Sequential mutation of a minibinder against a bacterial carboxymuconolactone decarboxylase family protein

A phenylalanine in a surface loop marked the binding site on this carboxymuconolactone decarboxylase family protein, beside helices bearing both aliphatic and charged side chains. All structures and binding effects described here were computed, and none was measured.

Target sequence: MTRITAPVEGPTELDQVWGKRRAYYEIFMQDYNASVGRVDPVLLELCRIRIAELVESGFDLSLRYQPAREAGVTEEKIGAVARYPESALFSDRERAALEFTEQFVIQSSAIFDQDVARVQAHLNAEEFIYLTKALGVMDQFARANSAFRIAPTASAPSTMPAFAARPATA

Starting binder, 79 residues: GEMTVEEAIRLIEILLAELERAAKNDESAENYYRIVLRKVRREAKHVKEEGMSDEEVIREFRKLIRFMRRILRRFRRRR

Here is the predicted structure of the unmutated complex.
């Protein structure tokens, strides 16, 4: 149940809270899409799910972004993200990105040089920069949704960048 | 500044024990405990393998201690 008394009607609590802030959705989508062209969408989705786990956003956990689904991410792999260190489903590249994501979300000022070196063994500088940019926008969105207690969507996980609650259609 | 390597290790052990206790009764705390434990183990291995001076070790361990304290503040406030 959201903490915000939403004056706007909408099919999801996301719409009820964010529905009048269309420019905010557009900015988020611009940032996310810029990274999709430079970083594997599967990698982005795994990191997005890890963020949602750490900040405890049920809404963001219930979403699936369409570029990642089109690139082949599976529900089995997403379900294993919480235990990625013990799971054989993840490449070393994916493990490195997930580890960096955890540290970025928890305390970016305490990231060590060897943490960066482990990521750059698997991502070139451009990929790393665009990944980190995407982590920032996904973290910001997930934290806001968590802070406002925006509820999960009632249906099966969405297959698009979720602005599944596209405010113009809600 | 005046912290020795031995004092830093002891503080890290104290903070680990505190987070482990929080993790026994809190699924969210357990999630963070596993992250912290991996980071501590990797940093301890790195320091040993690199043959770092005491001053370098203290600098690295201070960063690790700040990381751990940030996490503990999260769970202390929830109680």
């Amino acid at each position: 149940m959201t903490r915000i008394t939403a004056p706007v009607e909408g099919p999801t609590e996301l719409d009820q809270v964010w529905g009048k802030r269309r420019a905010y959705y557009e900015i988020f989508m611009q940032d996310y899409n810029a990274s999709v062209g430079r970083v594997d969408p599967v990698l982005l989705e795994l990191c997005r799910i890890r963020i949602a786990e750490l900040v405890e956003s049920g809404f963001d956990l219930s979403l699936r972004y369409q570029p990642a689904r089109e690139a082949g991410v599976t529900e089995e792999k997403i379900g294993a993200v919480a235990r990625y260190p013990e799971s054989a489903l993840f490449s070393d590249r994916e493990r490195a990105a997930l580890e960096f994501t955890e540290q970025f979300v928890i305390q970016s000022s305490a990231i060590f040089d060897q943490d960066v070196a482990r990521v750059q063994a698997h991502l070139n500088a451009e990929e790393f920069i665009y990944l980190t940019k995407a982590l920032g926008v996904m973290d910001q969105f997930a934290r806001a949704n968590s802070a406002f207690r925006i509820a999960p969507t009632a249906s099966a996980p969405s297959t698009m960048p979720a602005f599944a609650a596209r405010p113009a259609t809600a | 500044g005046e912290m020795t390597v031995e004092e830093a290790i002891r503080l890290i052990e104290i903070l680990l024990a505190e987070l482990e206790r929080a993790a026994k009764n809190d699924e969210s705390a357990e999630n963070y405990y596993r992250i912290v434990l991996r980071k501590v183990r990797r940093e301890a291995k790195h320091v040993k393998e690199e043959g770092m001076s005491d001053e370098e070790v203290i600098r690295e361990f201070r960063k690790l201690i700040r990381f751990m304290r940030r996490i503990l503040r999260r769970f202390r406030r929830r109680r």

The binder faced the target with helices 2 and 3. Each round mutated the best design so far, called the parent. Mutated positions belong to the binder, and their contact partners to the target.

Round 1. L64R/F67Y altered helix 3, where L64 grazed F112 and F67 packed against I106, Q107 and A110. Predicted affinity fell, and no reliable pose emerged. Added charge and polarity may have suited this largely nonpolar patch poorly.

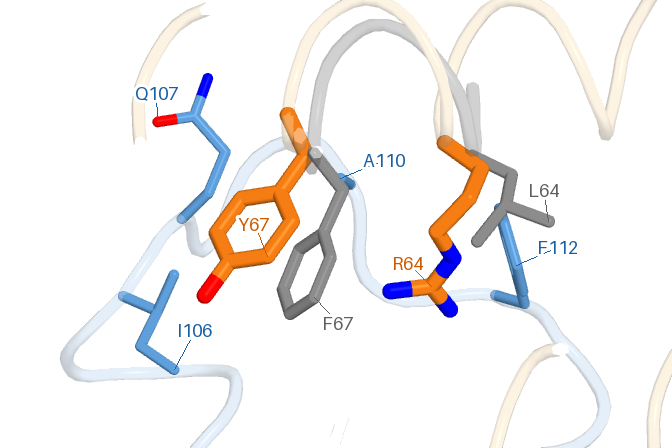
F67Y and L64R on the parent's pose near I106, Q107, A110 and F112, with old side chains gray, new ones orange and target residues blue. Each close-up shows one of several predicted models, with close polar atoms joined by dashes; a bond that most other predictions lack is treated as absent in the text.

Round 2. I35E/E43D changed I35, which lay against E102 and I106, and E43, which touched F112 and hydrogen-bonded to Q114. Predicted affinity dropped, leaving the pose uncertain. A carboxylate at position 35 would plausibly be repelled by E102.

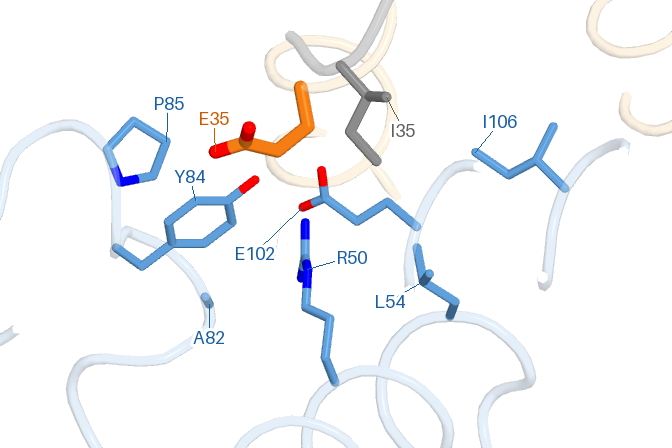
I35E on the parent's pose near L54, E102 and I106.

Round 3. E43A/M52L removed the glutamate contacting F112 and Q114 and replaced a loop methionine that had no stable partner. Predicted affinity rose, making this the parent. A43 still touched F112, while binder R42 gained a salt bridge to D115 and K39 lost one. Shedding an acid near D115 may have helped, although the mutations were not separated.

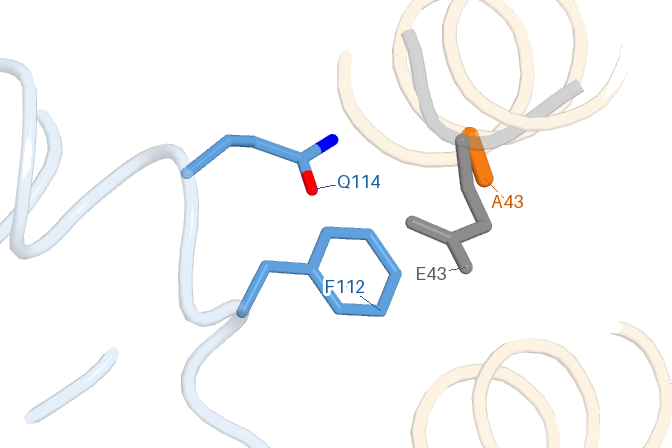
E43A beside F112 and Q114.

Round 4. R42P/E60G/K63I replaced R42, salt-bridged to E99 and D115; E60, which brushed F112 and Q114; and K63, packed against A110 and F112. Predicted affinity fell sharply, and the complex could not be placed reliably. Proline and glycine both tend to destabilize helices, a likely contributor.

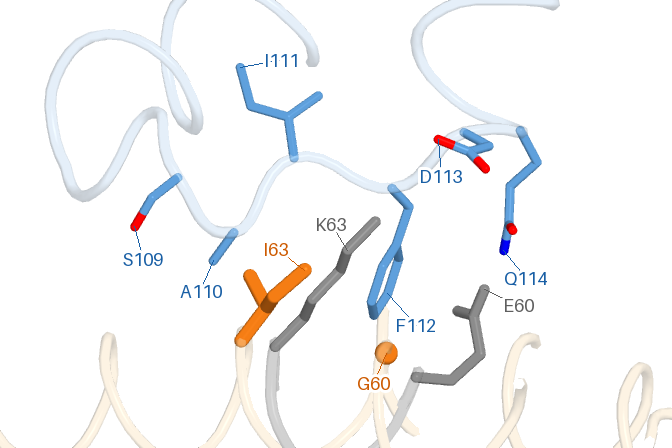
K63I and E60G on the parent's pose near A110, F112 and Q114.

Round 5. E60Q/F67L changed the glutamate at the edge of F112 and Q114 and the ring resting on Q103, I106 and A110. A rise in predicted affinity made this the parent. Q60 packed on F112 and hydrogen-bonded to Q114, L67 contacted I106 and Q107, and binder K39 regained D115 as R42 let it go. The neutral amide and smaller hydrophobe apparently allowed a better fit.

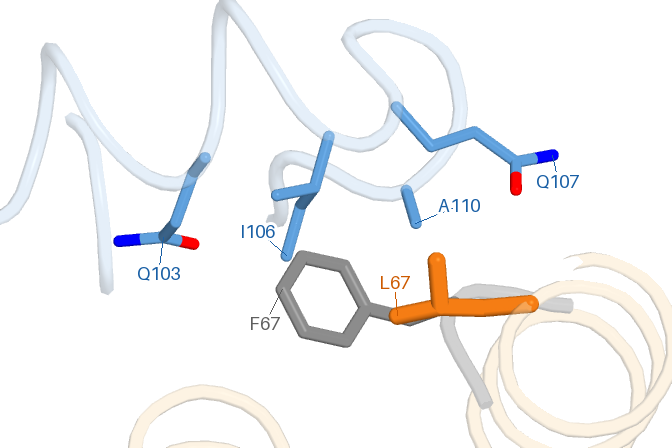
F67L with Q103, I106, Q107 and A110.

Round 6. H46V/R70K/R74K/R78D affected H46, against Q114; R70, hydrogen-bonded to the I106 backbone; R74, bonded to the L54 backbone and E56; and R78, which also paired with E56. Predicted affinity declined. V46 and K70 kept their partners, but K74 and D78 had none, suggesting that losing the salt bridges to E56 was costly.

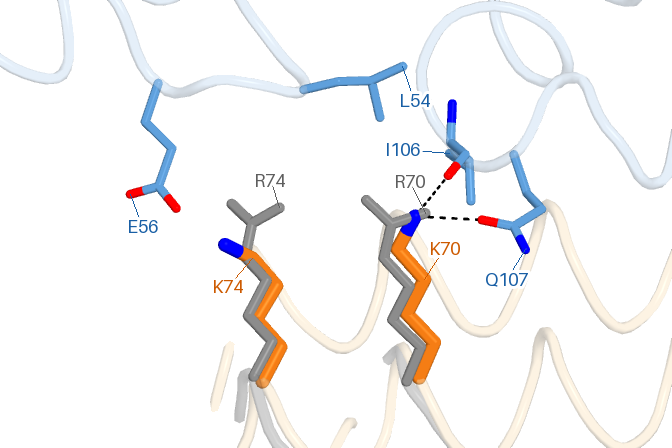
R70K and R74K near L54, E56, I106 and Q107.

Round 7. Q60G/R78E removed the glutamine engaging F112 and Q114 and reversed a charge paired with E56. The fall in predicted affinity was large. G60 hardly reached F112, and E78 made no lasting contact. Lost packing, helix flexibility and repulsion from E56 could each have contributed.

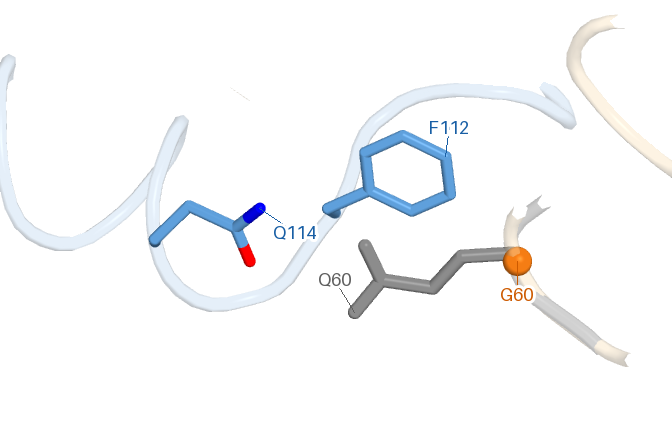
Q60G beside F112 and Q114.

Round 8. E30D/R38L/R74T/R78E altered E30, marginally touching R83; R38, which contacted Y84 and P85 and paired with E102; and both arginines at E56. Predicted affinity fell steeply, with no dependable pose. The acidic E102 and E56 were probably left without their countercharges.

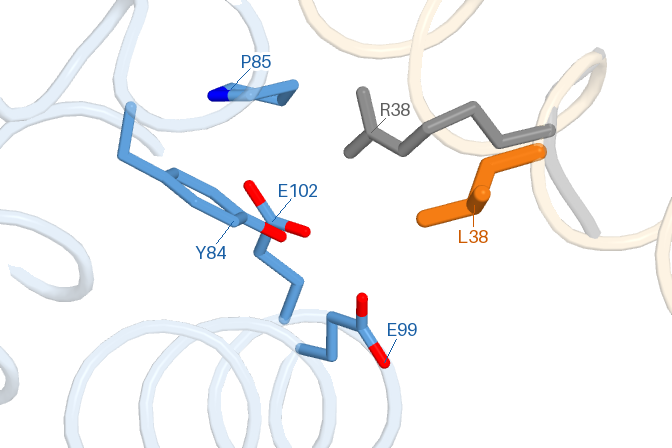
R38L on the parent's pose near Y84, P85 and E102.

Round 9. R21E/N31Q/K63T changed R21, away from the interface; N31, hydrogen-bonded to R50; and K63, which met the S109 backbone, A110 and F112. Predicted affinity increased, and the variant became the parent. Q31 retained R50, T63 retained A110 and F112, and binder K39 regained F112. These modest shifts did not clearly explain the gain.

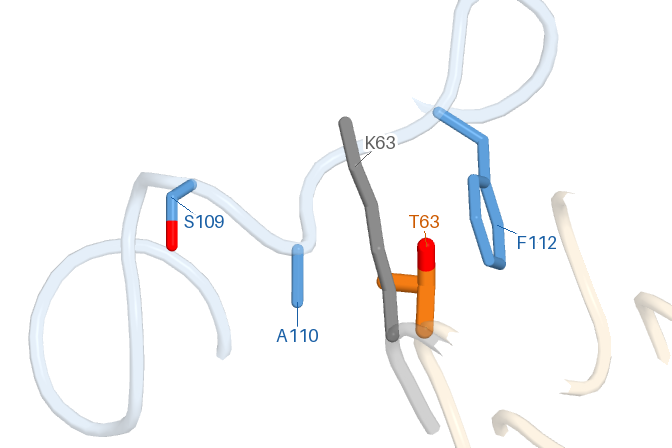
K63T with S109, A110 and F112.

Round 10. R34N/R38N/L64V/R74Y replaced R34, against A82 and R83; R38, at P85 and E102; L64, on F112; and R74, at L54 and E56. Predicted affinity dropped substantially. V64 still met F112, but both asparagines disengaged and Y74 only skimmed E56. Neutral side chains apparently could not replace the arginine salt bridges.

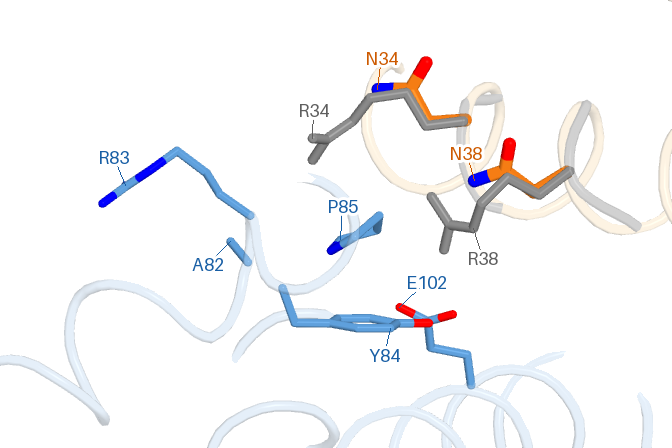
R34N and R38N near A82, R83, P85 and E102.

Round 11. I35H/Q60F/T63W put aromatic rings in place of I35, on L54, E102 and I106, and of Q60 and T63, both on F112. A large fall in predicted affinity followed. H35 hydrogen-bonded to E102 but left L54, while F60 and W63 touched F112. Position 60 lost its bond to Q114, and binder K39 and L67 lost contacts, perhaps through crowding.

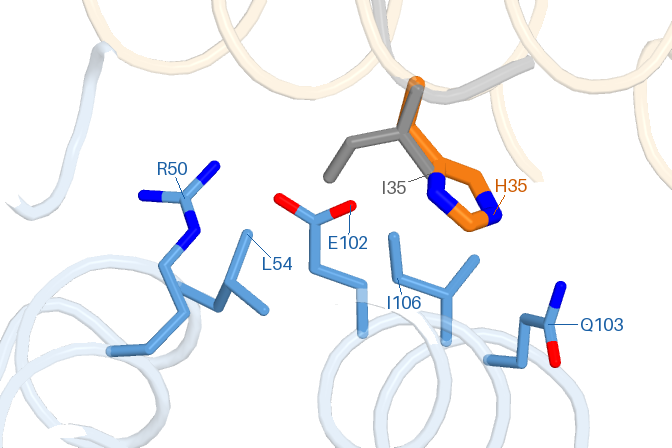
I35H with L54, E102, Q103 and I106.

Round 12. E30I/Q60N/L64I/R70E changed E30, now salt-bridged to R83; Q60 and L64, on F112; and R70, on Q107. Predicted affinity fell markedly. N60 and I64 stayed on F112 and E70 still hydrogen-bonded to Q107, but the R83 and Q114 interactions disappeared. Asparagine was probably too short to reach Q114.

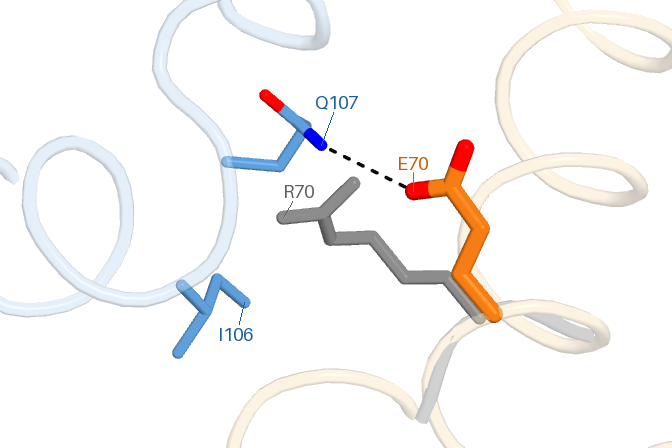
R70E beside I106 and Q107.

Round 13. S28L/R42H/A44F/R79Q replaced S28, hydrogen-bonded to E56; R42, paired with E99 but close to R118; and two residues without stable partners. Predicted affinity rose, giving a new parent. L28 packed on L54 and E56, H42 packed against and hydrogen-bonded to R118, and binder R34 paired with E86. Extra nonpolar contact and relief of arginine–arginine repulsion were plausible causes.

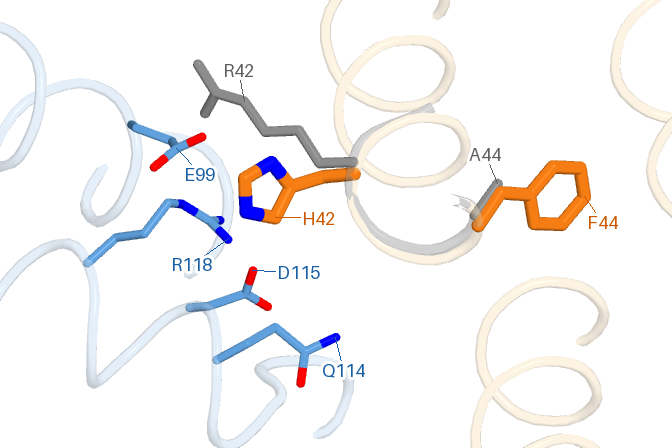
R42H and A44F near E99, D115 and R118.

Round 14. K39R/R70T altered K39, which engaged Q103, A110, F112 and D115, and R70, at the I106 backbone and Q107. Predicted affinity decreased. R39 kept D115 but lost the Q103 hydrogen bond and F112 packing, and T70 scarcely reached Q107. Binder L28 and I35 also left L54, suggesting a shifted fit.

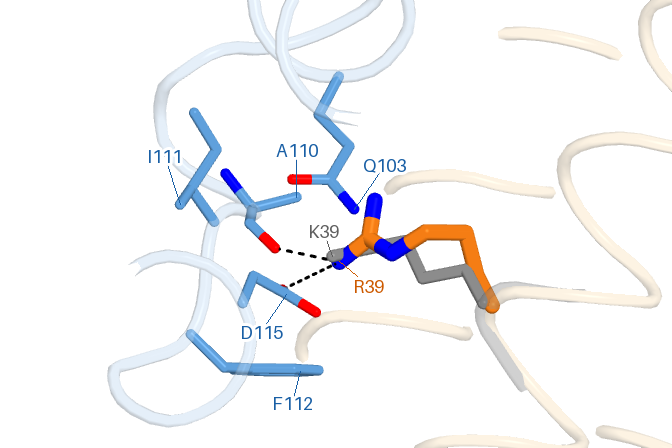
K39R with Q103, A110, F112 and D115.

Round 15. I35T/Q60M/R70H changed the residues packed on L54, F112 and Q107, respectively. Predicted affinity fell by a wide margin. T35 lost L54, M60 kept F112 without bonding to Q114, H70 made only glancing contact, and binder R38 lost E102. The damage was probably cumulative.

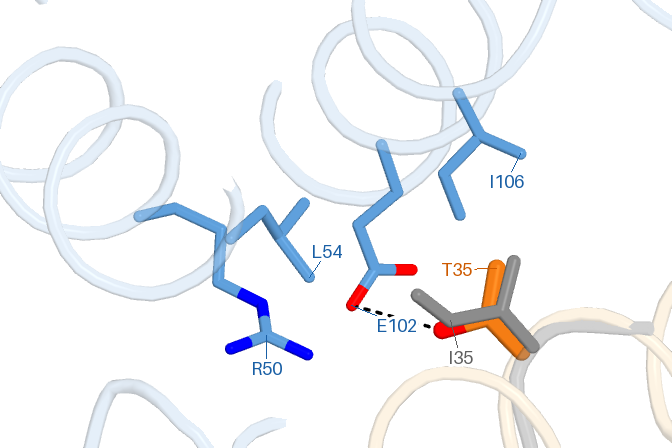
I35T with L54, E102 and I106.

Round 16. V36A/R38Y/K39E/L67I replaced V36, at the fringe of I106; R38 and K39, paired with E102 and D115; and L67, on I106 and Q107. Predicted affinity dropped sharply, and no credible pose remained. Removing both positive charges and placing an acid near D115 was the likeliest cause.

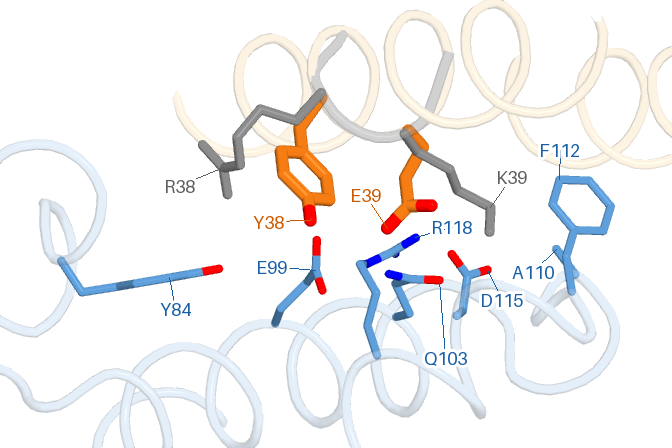
K39E and R38Y on the parent's pose near Y84, Q103, F112 and D115.

The round 13 design was the best overall, with a confidently modelled interface and predicted affinity far above the start. It carried R21E/S28L/N31Q/R42H/E43A/A44F/M52L/E60Q/K63T/F67L/R79Q.

Final sequence: GEMTVEEAIRLIEILLAELEEAAKNDELAEQYYRIVLRKVRHAFKHVKEEGLSDEEVIRQFRTLIRLMRRILRRFRRRQ

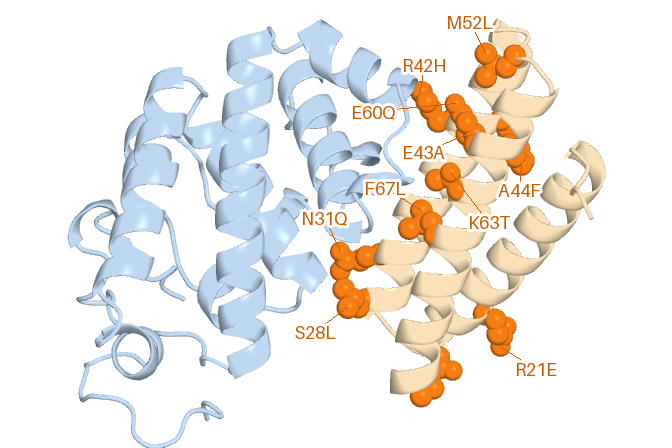
The final complex, with the target pale blue, the binder pale orange and side chains differing from the start as orange spheres.

Because mutations were always combined, the preferences at single positions remained inferences. The predictions favored nonpolar cover for target L54 and I106, supplied by binder L28, Y32, I35 and L67. Around target F112 they favored the moderately sized Q60, T63 and L64, with glutamine also reaching Q114.

Target acids were best met by long, positive side chains: R38 for E102, K39 for D115, and R74 and R78 near E56, although only R78 held a steady bridge there in the final model. Binder R70 suited the I106 backbone and Q107, while Q31 and H42 offered neutral hydrogen-bonding partners to target R50 and R118. The predictions disfavored polar replacements for I35, acids facing target acids, loss of the arginines at 38, 70, 74 and 78, added aromatic bulk beside F112, and proline or glycine within the contacting helices.